# Tuning an antibody Fv against YoeB

The target is the putative mRNA interferase YoeB from Bacteroidota.

Target sequence: MEVVYKEKALKDLLYWKKSGDLNAQHKISKLVYDIQLHPKTGLGKPEELKYELSGLWSRKIDKKNRLIYEIHKDCIHILSMLGHYSDK

Starting Fv, with its heavy chain (HC) and light chain (LC) each numbered sequentially: VH: QVQLQQSGAELAKPGASVNLSCKASGYTFTNYFMHWVKQRPGQGLEWIGYILPRLDYTSYNQQFKDKATLTADKSSSTAYMQLSRLTYEDSSVYYCARATVIALTFAGPMDVWGTGTTVTVSS VL: DVLMTQIPLSLPVSLGDQASISCRSSQNIDVNIGFTALEWYLQKPGQSPKLLIYKASNRFSGVPDRFSGSGSGTDFTLKISRVEAEDLGVYYCFQNKDDPFTFGSGTKLEIK

Every structure and binding effect described here is a computational prediction, not a measurement.

## 1. HC L104F, HC T105G and LC D99N

Which label fits HC L104F and T105G with LC D99N: beneficial, detrimental or neutral?

Result: Predicted to be strongly detrimental.

In the parent, meaning the best design so far, HC Leu104 in CDR-H3 rests against target Gln25 and Ser29, while HC Thr105 and LC Asp99 only graze target Lys17. The variant cannot be placed reliably. A bulkier ring beside a flexible glycine may disturb the loop, but no substitution is tested alone.

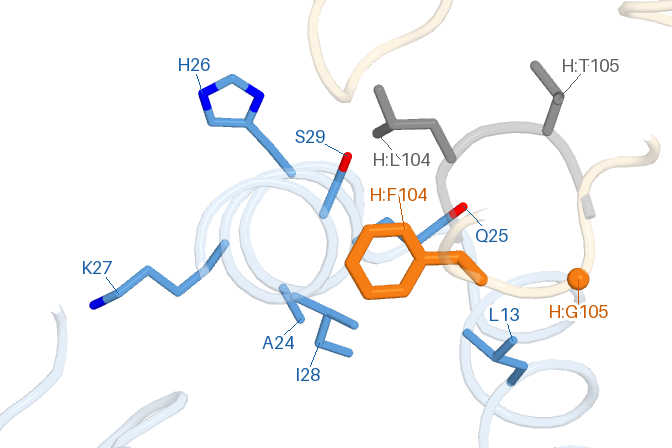
HC L104F and T105G overlaid on the parent's pose near target Gln25, His26 and Ser29, with old side chains gray, new ones orange and target residues blue. These views use one predicted model apiece and draw its polar contacts as dashes; the text counts only contacts that most of the models share.

## 2. HC Y32R and F106W

Do HC Y32R and F106W improve binding to the target?

Result: No, they make predicted binding much worse.

HC Phe106 lies against target Leu13, Leu14 and Lys17, whereas HC Tyr32 hardly reaches target Glu2. No dependable complex emerges for the variant. Tryptophan may be too large for the phenylalanine's site, though the new arginine could also be responsible.

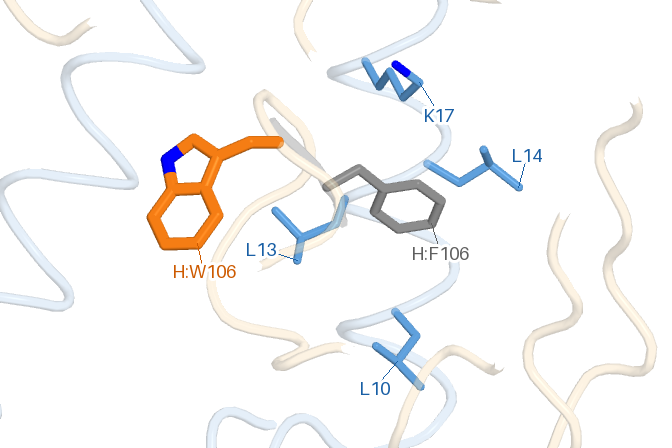
HC F106W overlaid on the parent's pose beside target Leu10, Leu13, Leu14 and Lys17.

## 3. HC L55D and Y57W

With HC L55D and Y57W, does the binder become less sticky toward the target?

Result: Yes, it is predicted to be far less sticky.

In the parent's CDR-H2, HC Leu55 meets target Leu10 and Lys11, and HC Tyr57 meets target Leu14 and Lys18. The variant's placement is uncertain. Nearby lysines might seem to invite aspartate, but putting a charge against leucine is probably costly, and the larger ring may not fit.

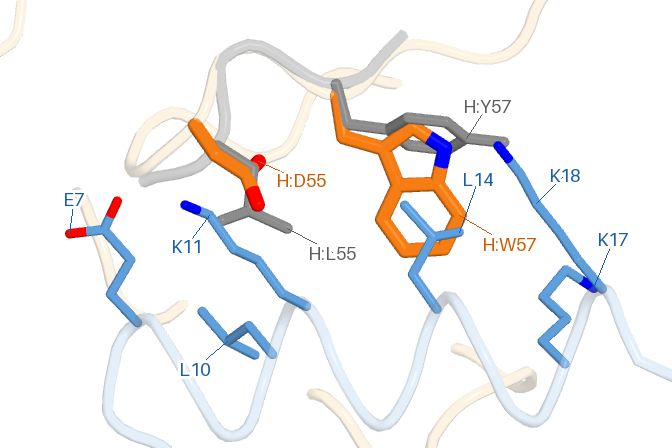
HC L55D and Y57W overlaid on the parent's pose near target Leu10, Lys11, Leu14 and Lys18.

## 4. HC R54G, L104V and F106L

Does the variant with HC R54G, L104V and F106L enhance binding?

Result: No, it reduces predicted binding.

HC Arg54 leans on target Glu7 and Leu10; glycine only brushes Leu10. HC Val104 keeps target Gln25 and trades Ser29 for His26, while HC Leu106 keeps target Leu14 and Lys17 but loses Leu13. HC Leu52 and Val101 also leave target Leu10.

In return, HC Asn31 hydrogen-bonds to the backbone of target Tyr5, and HC Leu55 reaches target Leu14. The thinner hydrophobic cover seems to outweigh these gains.

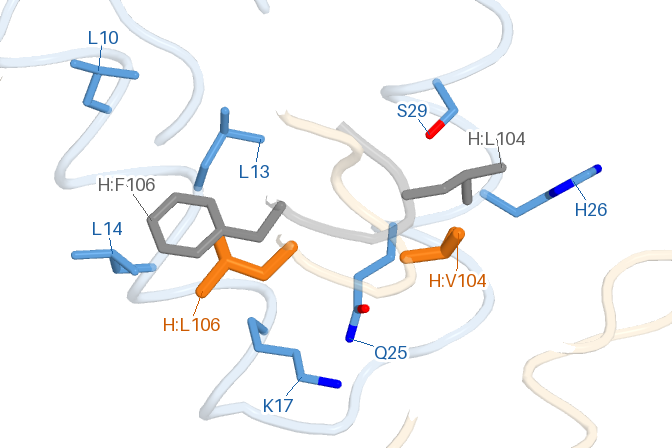
HC L104V and F106L with target Leu13, Leu14, Lys17, Gln25, His26 and Ser29.

## 5. LC N32D

Does LC N32D improve the binder's affinity?

Result: No, predicted affinity is about steady, and the parent stays.

LC Asn32, in CDR-L1, touches target His26 and hydrogen-bonds to it. Aspartate has nearly the same shape and does both too, so the added charge appears to bring little.

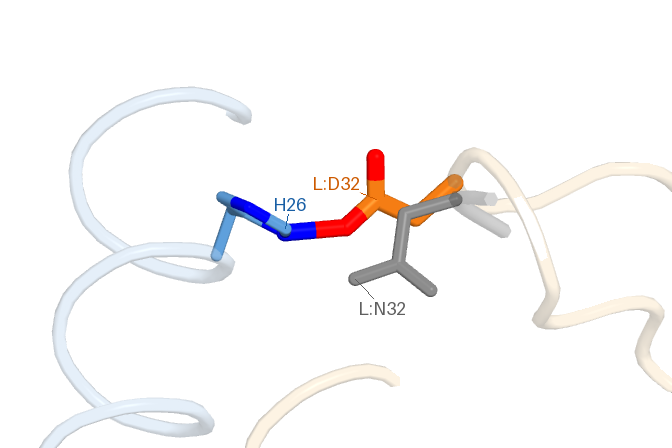
LC N32D beside target His26.

## 6. HC Y50P, HC R54E and LC N32V

Do HC Y50P and R54E with LC N32V cost us anything in binding?

Result: Yes, a great deal of predicted binding is lost.

The variant has no trustworthy binding mode. Glutamate replaces HC Arg54 beside target Glu7, where it may be repelled, and valine cannot make LC Asn32's hydrogen bond to target His26. HC Tyr50 has no lasting target contact, but proline there could distort CDR-H2.

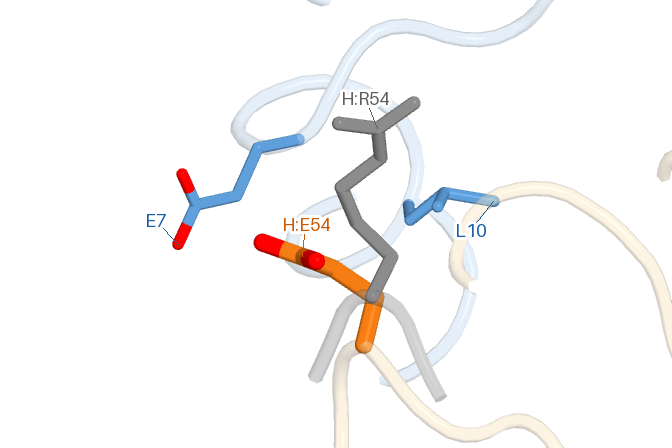
HC R54E with target Glu7 and Leu10.

## 7. HC A103Y, L104F and F106I

Is the combination of HC A103Y, L104F and F106I beneficial, detrimental or neutral?

Result: Highly detrimental, by prediction.

HC Ala103 and Leu104 both sit against target Ser29, and two aromatic rings may crowd that helix. Isoleucine also removes HC Phe106's flat face from target Leu13, Leu14 and Lys17. Without a reliable structure for the variant, these remain inferences.

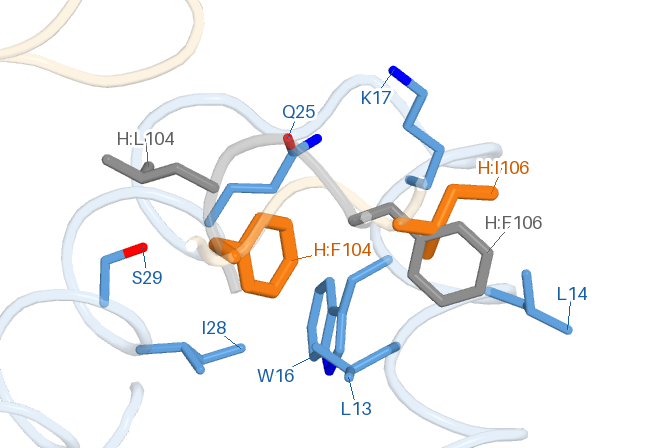
HC L104F and F106I near target Leu13, Leu14, Lys17, Gln25 and Ser29.

## 8. HC N31W, Y57P and A103N

Do HC N31W, Y57P and A103N improve binding?

Result: No, computed binding is far worse.

In the parent, HC Asn31 skims target Val4 and Tyr5, HC Tyr57 covers target Leu14 and Lys18, and HC Ala103 meets target Ser29. The variant finds no convincing fit. Proline removes an aromatic surface, while the other substitutions add bulk where room may be limited.

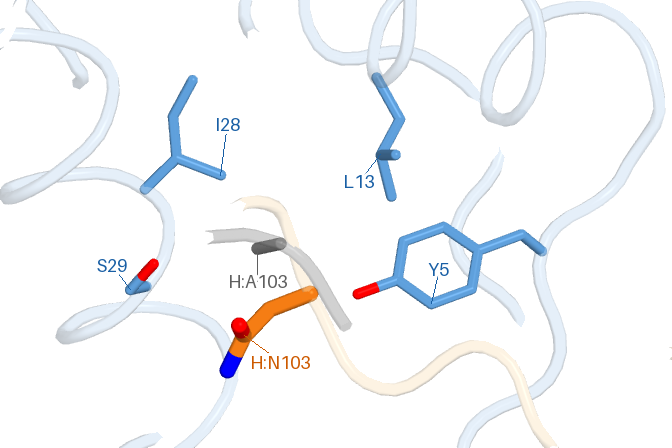
HC A103N among target Tyr5, Leu13, Ile28 and Ser29.

## 9. HC L52G and L55I

With HC L52G and L55I, does the binder become less sticky?

Result: Yes, its modelled grip is much weaker.

Both leucines touch target Leu10 in the parent, and HC Leu55 also reaches target Lys11. The new contacts cannot be read with confidence. Deleting one side chain and rebranching the other plausibly spoils the fit around target Leu10.

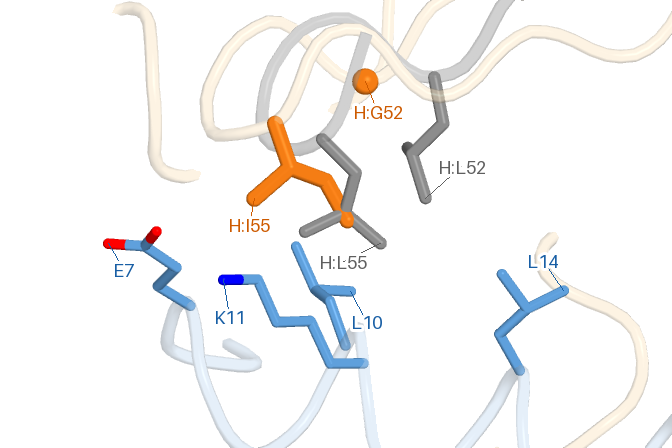
HC L55I and L52G with target Glu7, Leu10, Lys11 and Leu14.

## 10. HC Y57R

Does the HC Y57R variant enhance binding?

Result: No, it sharply reduces predicted binding.

This substitution alone is enough to leave the binding mode uncertain. HC Tyr57 lies across target Leu14 and Lys18, and an aromatic ring suits both leucine and lysine's hydrocarbon stem. Arginine probably covers them less well while bringing a positive charge near another.

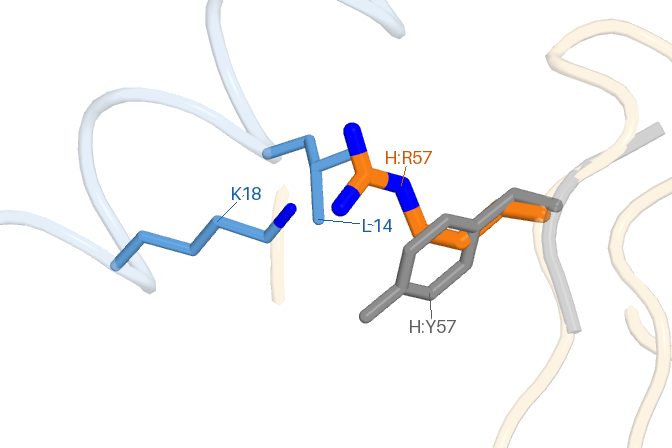
HC Y57R overlaid on the parent's pose beside target Leu14 and Lys18.

## 11. HC F106V and LC N32L

Can you tell whether HC F106V with LC N32L improves affinity?

Result: It does not; expected affinity drops steeply.

Valine is probably too short to span target Leu13, Leu14 and Lys17 as HC Phe106 does. Leucine cannot reproduce LC Asn32's hydrogen bond to target His26. Either loss could explain why no clear complex is modelled.

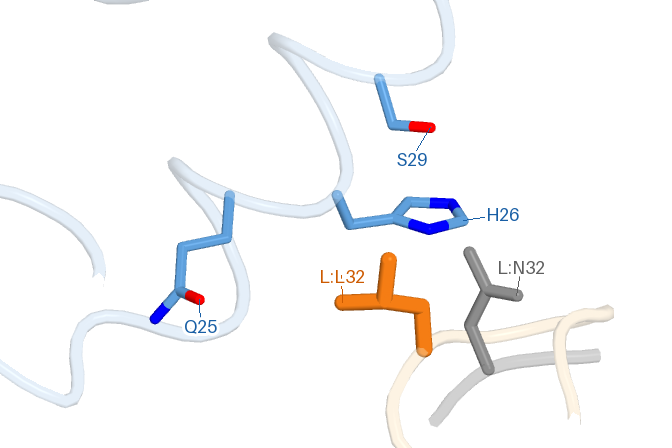
LC N32L overlaid on the parent's pose near target Gln25, His26 and Ser29.

## 12. LC N32D and G34D

Do LC N32D and G34D cost us anything in binding?

Result: No, they gain predicted binding, and this variant becomes the parent.

LC Asp32 still touches target His26, though here without asparagine's hydrogen bond; the backbone of LC Val31 forms one instead. LC position 34 makes no consistent target contact before or after. Since LC N32D alone is neutral, the gain points to G34D, by itself or in partnership. Attraction to this lysine-rich target is one possible reason.

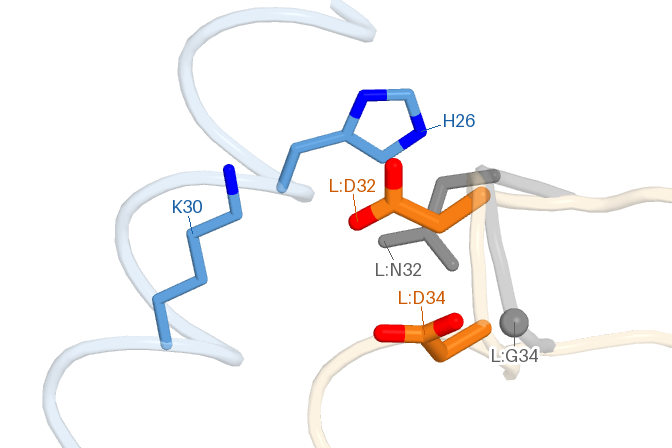
LC N32D and G34D with target His26 and Lys30.

## 13. HC R54G, A99S and I102L

Which label fits HC R54G, A99S and I102L: beneficial, detrimental or neutral?

Result: Predicted to be severely detrimental.

The binder shifts. Glycine gives up HC Arg54's hold on target Glu7 and only grazes Leu10. HC position 99 stays out of contact, while HC position 102, previously unengaged, now meets target Ser29, Val32 and Tyr33. HC Thr28 and Asn31 gain hydrogen bonds to target Glu2 and the Tyr5 backbone, respectively.

However, HC Leu55, Val101 and Ala103 lose target Lys11, Leu10 and Ser29, respectively. The new contacts apparently fail to repay the displacement.

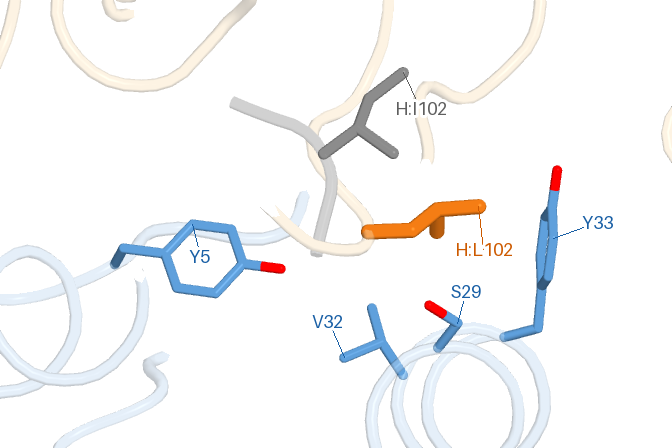
HC I102L with target Tyr5, Ser29, Val32 and Tyr33.

## 14. HC R54H and F106L

Do HC R54H and F106L improve binding?

Result: No, they make predicted binding far worse.

The variant's position is unresolved. Histidine lacks HC Arg54's reach along target Glu7 and Leu10, and leucine offers less surface than HC Phe106. In variant 4, HC Leu106 misses target Leu13, and something similar may happen here.

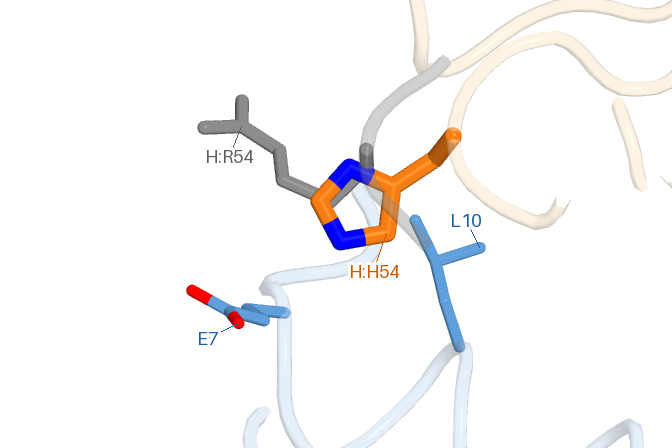
HC R54H beside target Glu7 and Leu10.

## 15. HC T100P

With HC T100P, does the binder become less sticky?

Result: No, it is predicted to become stickier, and the substitution joins the parent.

Neither threonine nor proline at this CDR-H3 position steadily touches the target, so contacts do not explain the gain. Proline restricts the backbone and may hold the loop in a shape suited to binding.

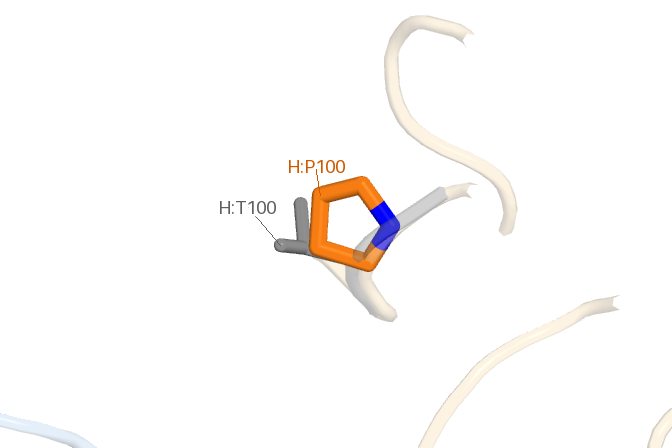
HC T100P, with no target residue close enough to be drawn.

## 16. HC R54G, I102L and T105P

Does the variant with HC R54G, I102L and T105P enhance binding?

Result: Yes, it enhances predicted binding, and all three are carried forward.

HC Gly54 only skims target Glu7 and Leu10, where arginine rests firmly. HC Ile102 brushes target Tyr5 and Leu13, and leucine brushes just Leu13. HC position 105 stays unengaged. HC Thr28 gains a hydrogen bond to target Glu2, and HC Asn31 settles against target Tyr5, bonding to its backbone. Meanwhile, HC Leu52 and Val101 leave target Leu10, and HC Tyr57 leaves target Lys18.

The backbone bond appears in every variant containing HC R54G, suggesting that glycine lets CDR-H1 approach. Yet variants 4 and 13 fare worse than their parents, so the benefit seems to depend on context, perhaps the CDR-H3 prolines.

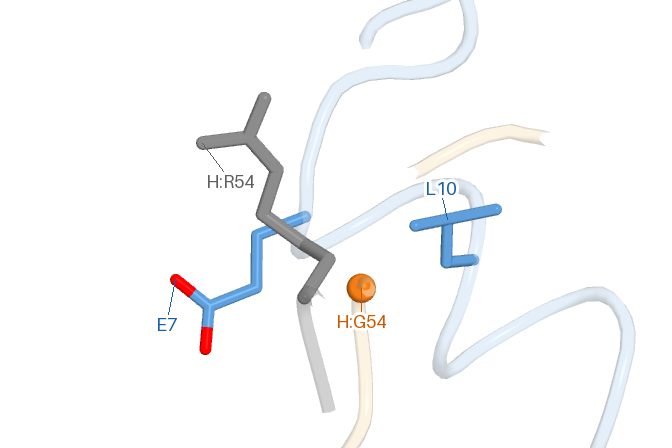
HC R54G with target Glu7 and Leu10.

## 17. HC A103E and LC D32V

Does HC A103E with LC D32V improve affinity?

Result: No, predicted affinity falls a long way.

In this parent, HC Ala103 nestles against target Ile28 and Ser29, and LC Asp32 hydrogen-bonds to target His26. Glutamate scarcely reaches target Ser29, and valine exchanges the bond for contact with target Leu22. HC Phe106 also loses target Leu14. Gains elsewhere, including HC Tyr57 on target Lys18 and HC Leu102 on target Val32, seem insufficient to compensate.

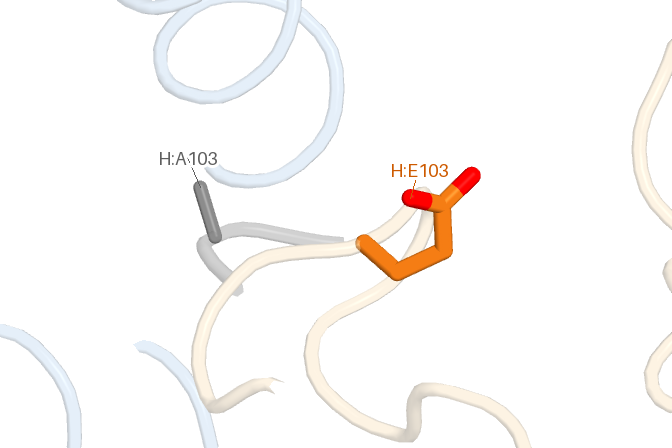
HC A103E, with the parent laid onto the new pose and no target residue close enough to be drawn.

## 18. HC G54V, L104T and F106R

Do HC G54V, L104T and F106R cost us anything in binding?

Result: Yes, the predicted loss is large.

No reliable arrangement is found. Arginine replaces HC Phe106 beside target Leu13, Leu14 and Lys17, probably a poor home for a positive charge. Threonine offers target Gln25 and His26 less surface than HC Leu104, and valine at HC position 54 may crowd target Glu7 and Leu10.

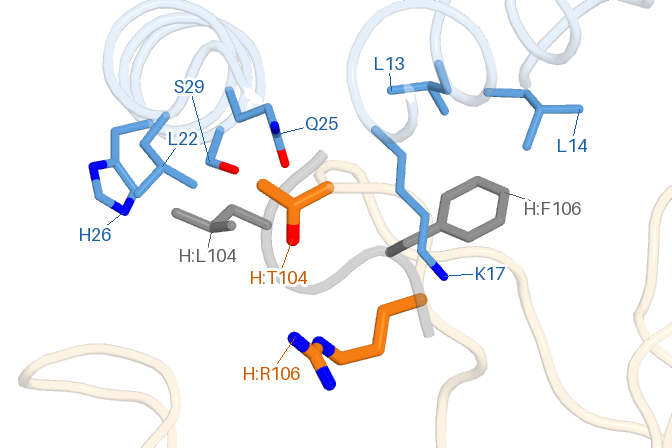
HC L104T and F106R near target Leu13, Leu14, Lys17, Gln25 and His26.

## What this target wants from a binder

The best design is variant 16, predicted to bind far better than the start and with a confidently modelled interface. It carries HC R54G, T100P, I102L and T105P, plus LC N32D and G34D.

Final sequence: VH: QVQLQQSGAELAKPGASVNLSCKASGYTFTNYFMHWVKQRPGQGLEWIGYILPGLDYTSYNQQFKDKATLTADKSSSTAYMQLSRLTYEDSSVYYCARAPVLALPFAGPMDVWGTGTTVTVSS VL: DVLMTQIPLSLPVSLGDQASISCRSSQNIDVDIDFTALEWYLQKPGQSPKLLIYKASNRFSGVPDRFSGSGSGTDFTLKISRVEAEDLGVYYCFQNKDDPFTFGSGTKLEIK

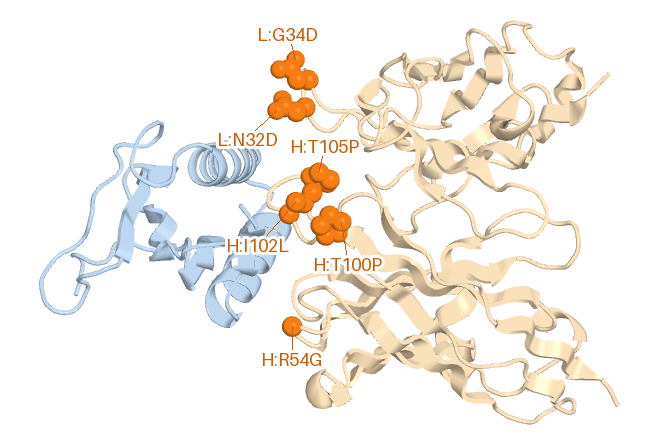
The final complex, with the target pale blue, the binder pale orange and side chains that differ from the start as orange spheres.

The predictions favor hydrophobic cover over target Leu10, Leu13 and Leu14, supplied by HC Leu55 and Val101 and the aromatic HC Tyr57 and Phe106. Of these, only HC Tyr57 is tested alone, although every variant replacing HC Phe106 fares worse. Along the helix from target Gln25 to Ser29, they favor a small HC Ala103 and an aliphatic HC Leu104.

Polar side chains complete the modelled interface: HC Thr28 bonds to target Glu2, HC Asn31 to the target Tyr5 backbone, and LC Asp32 to target His26. Positions without steady target contact matter too, with proline favored at HC 100 and aspartate at LC 34 alongside LC Asp32.

The predictions disfavor arginine at HC 57. They also disfavor combinations that put charge on the leucine patch, enlarge HC Ala103, resize HC Leu104 or Phe106, or make LC position 32 nonpolar.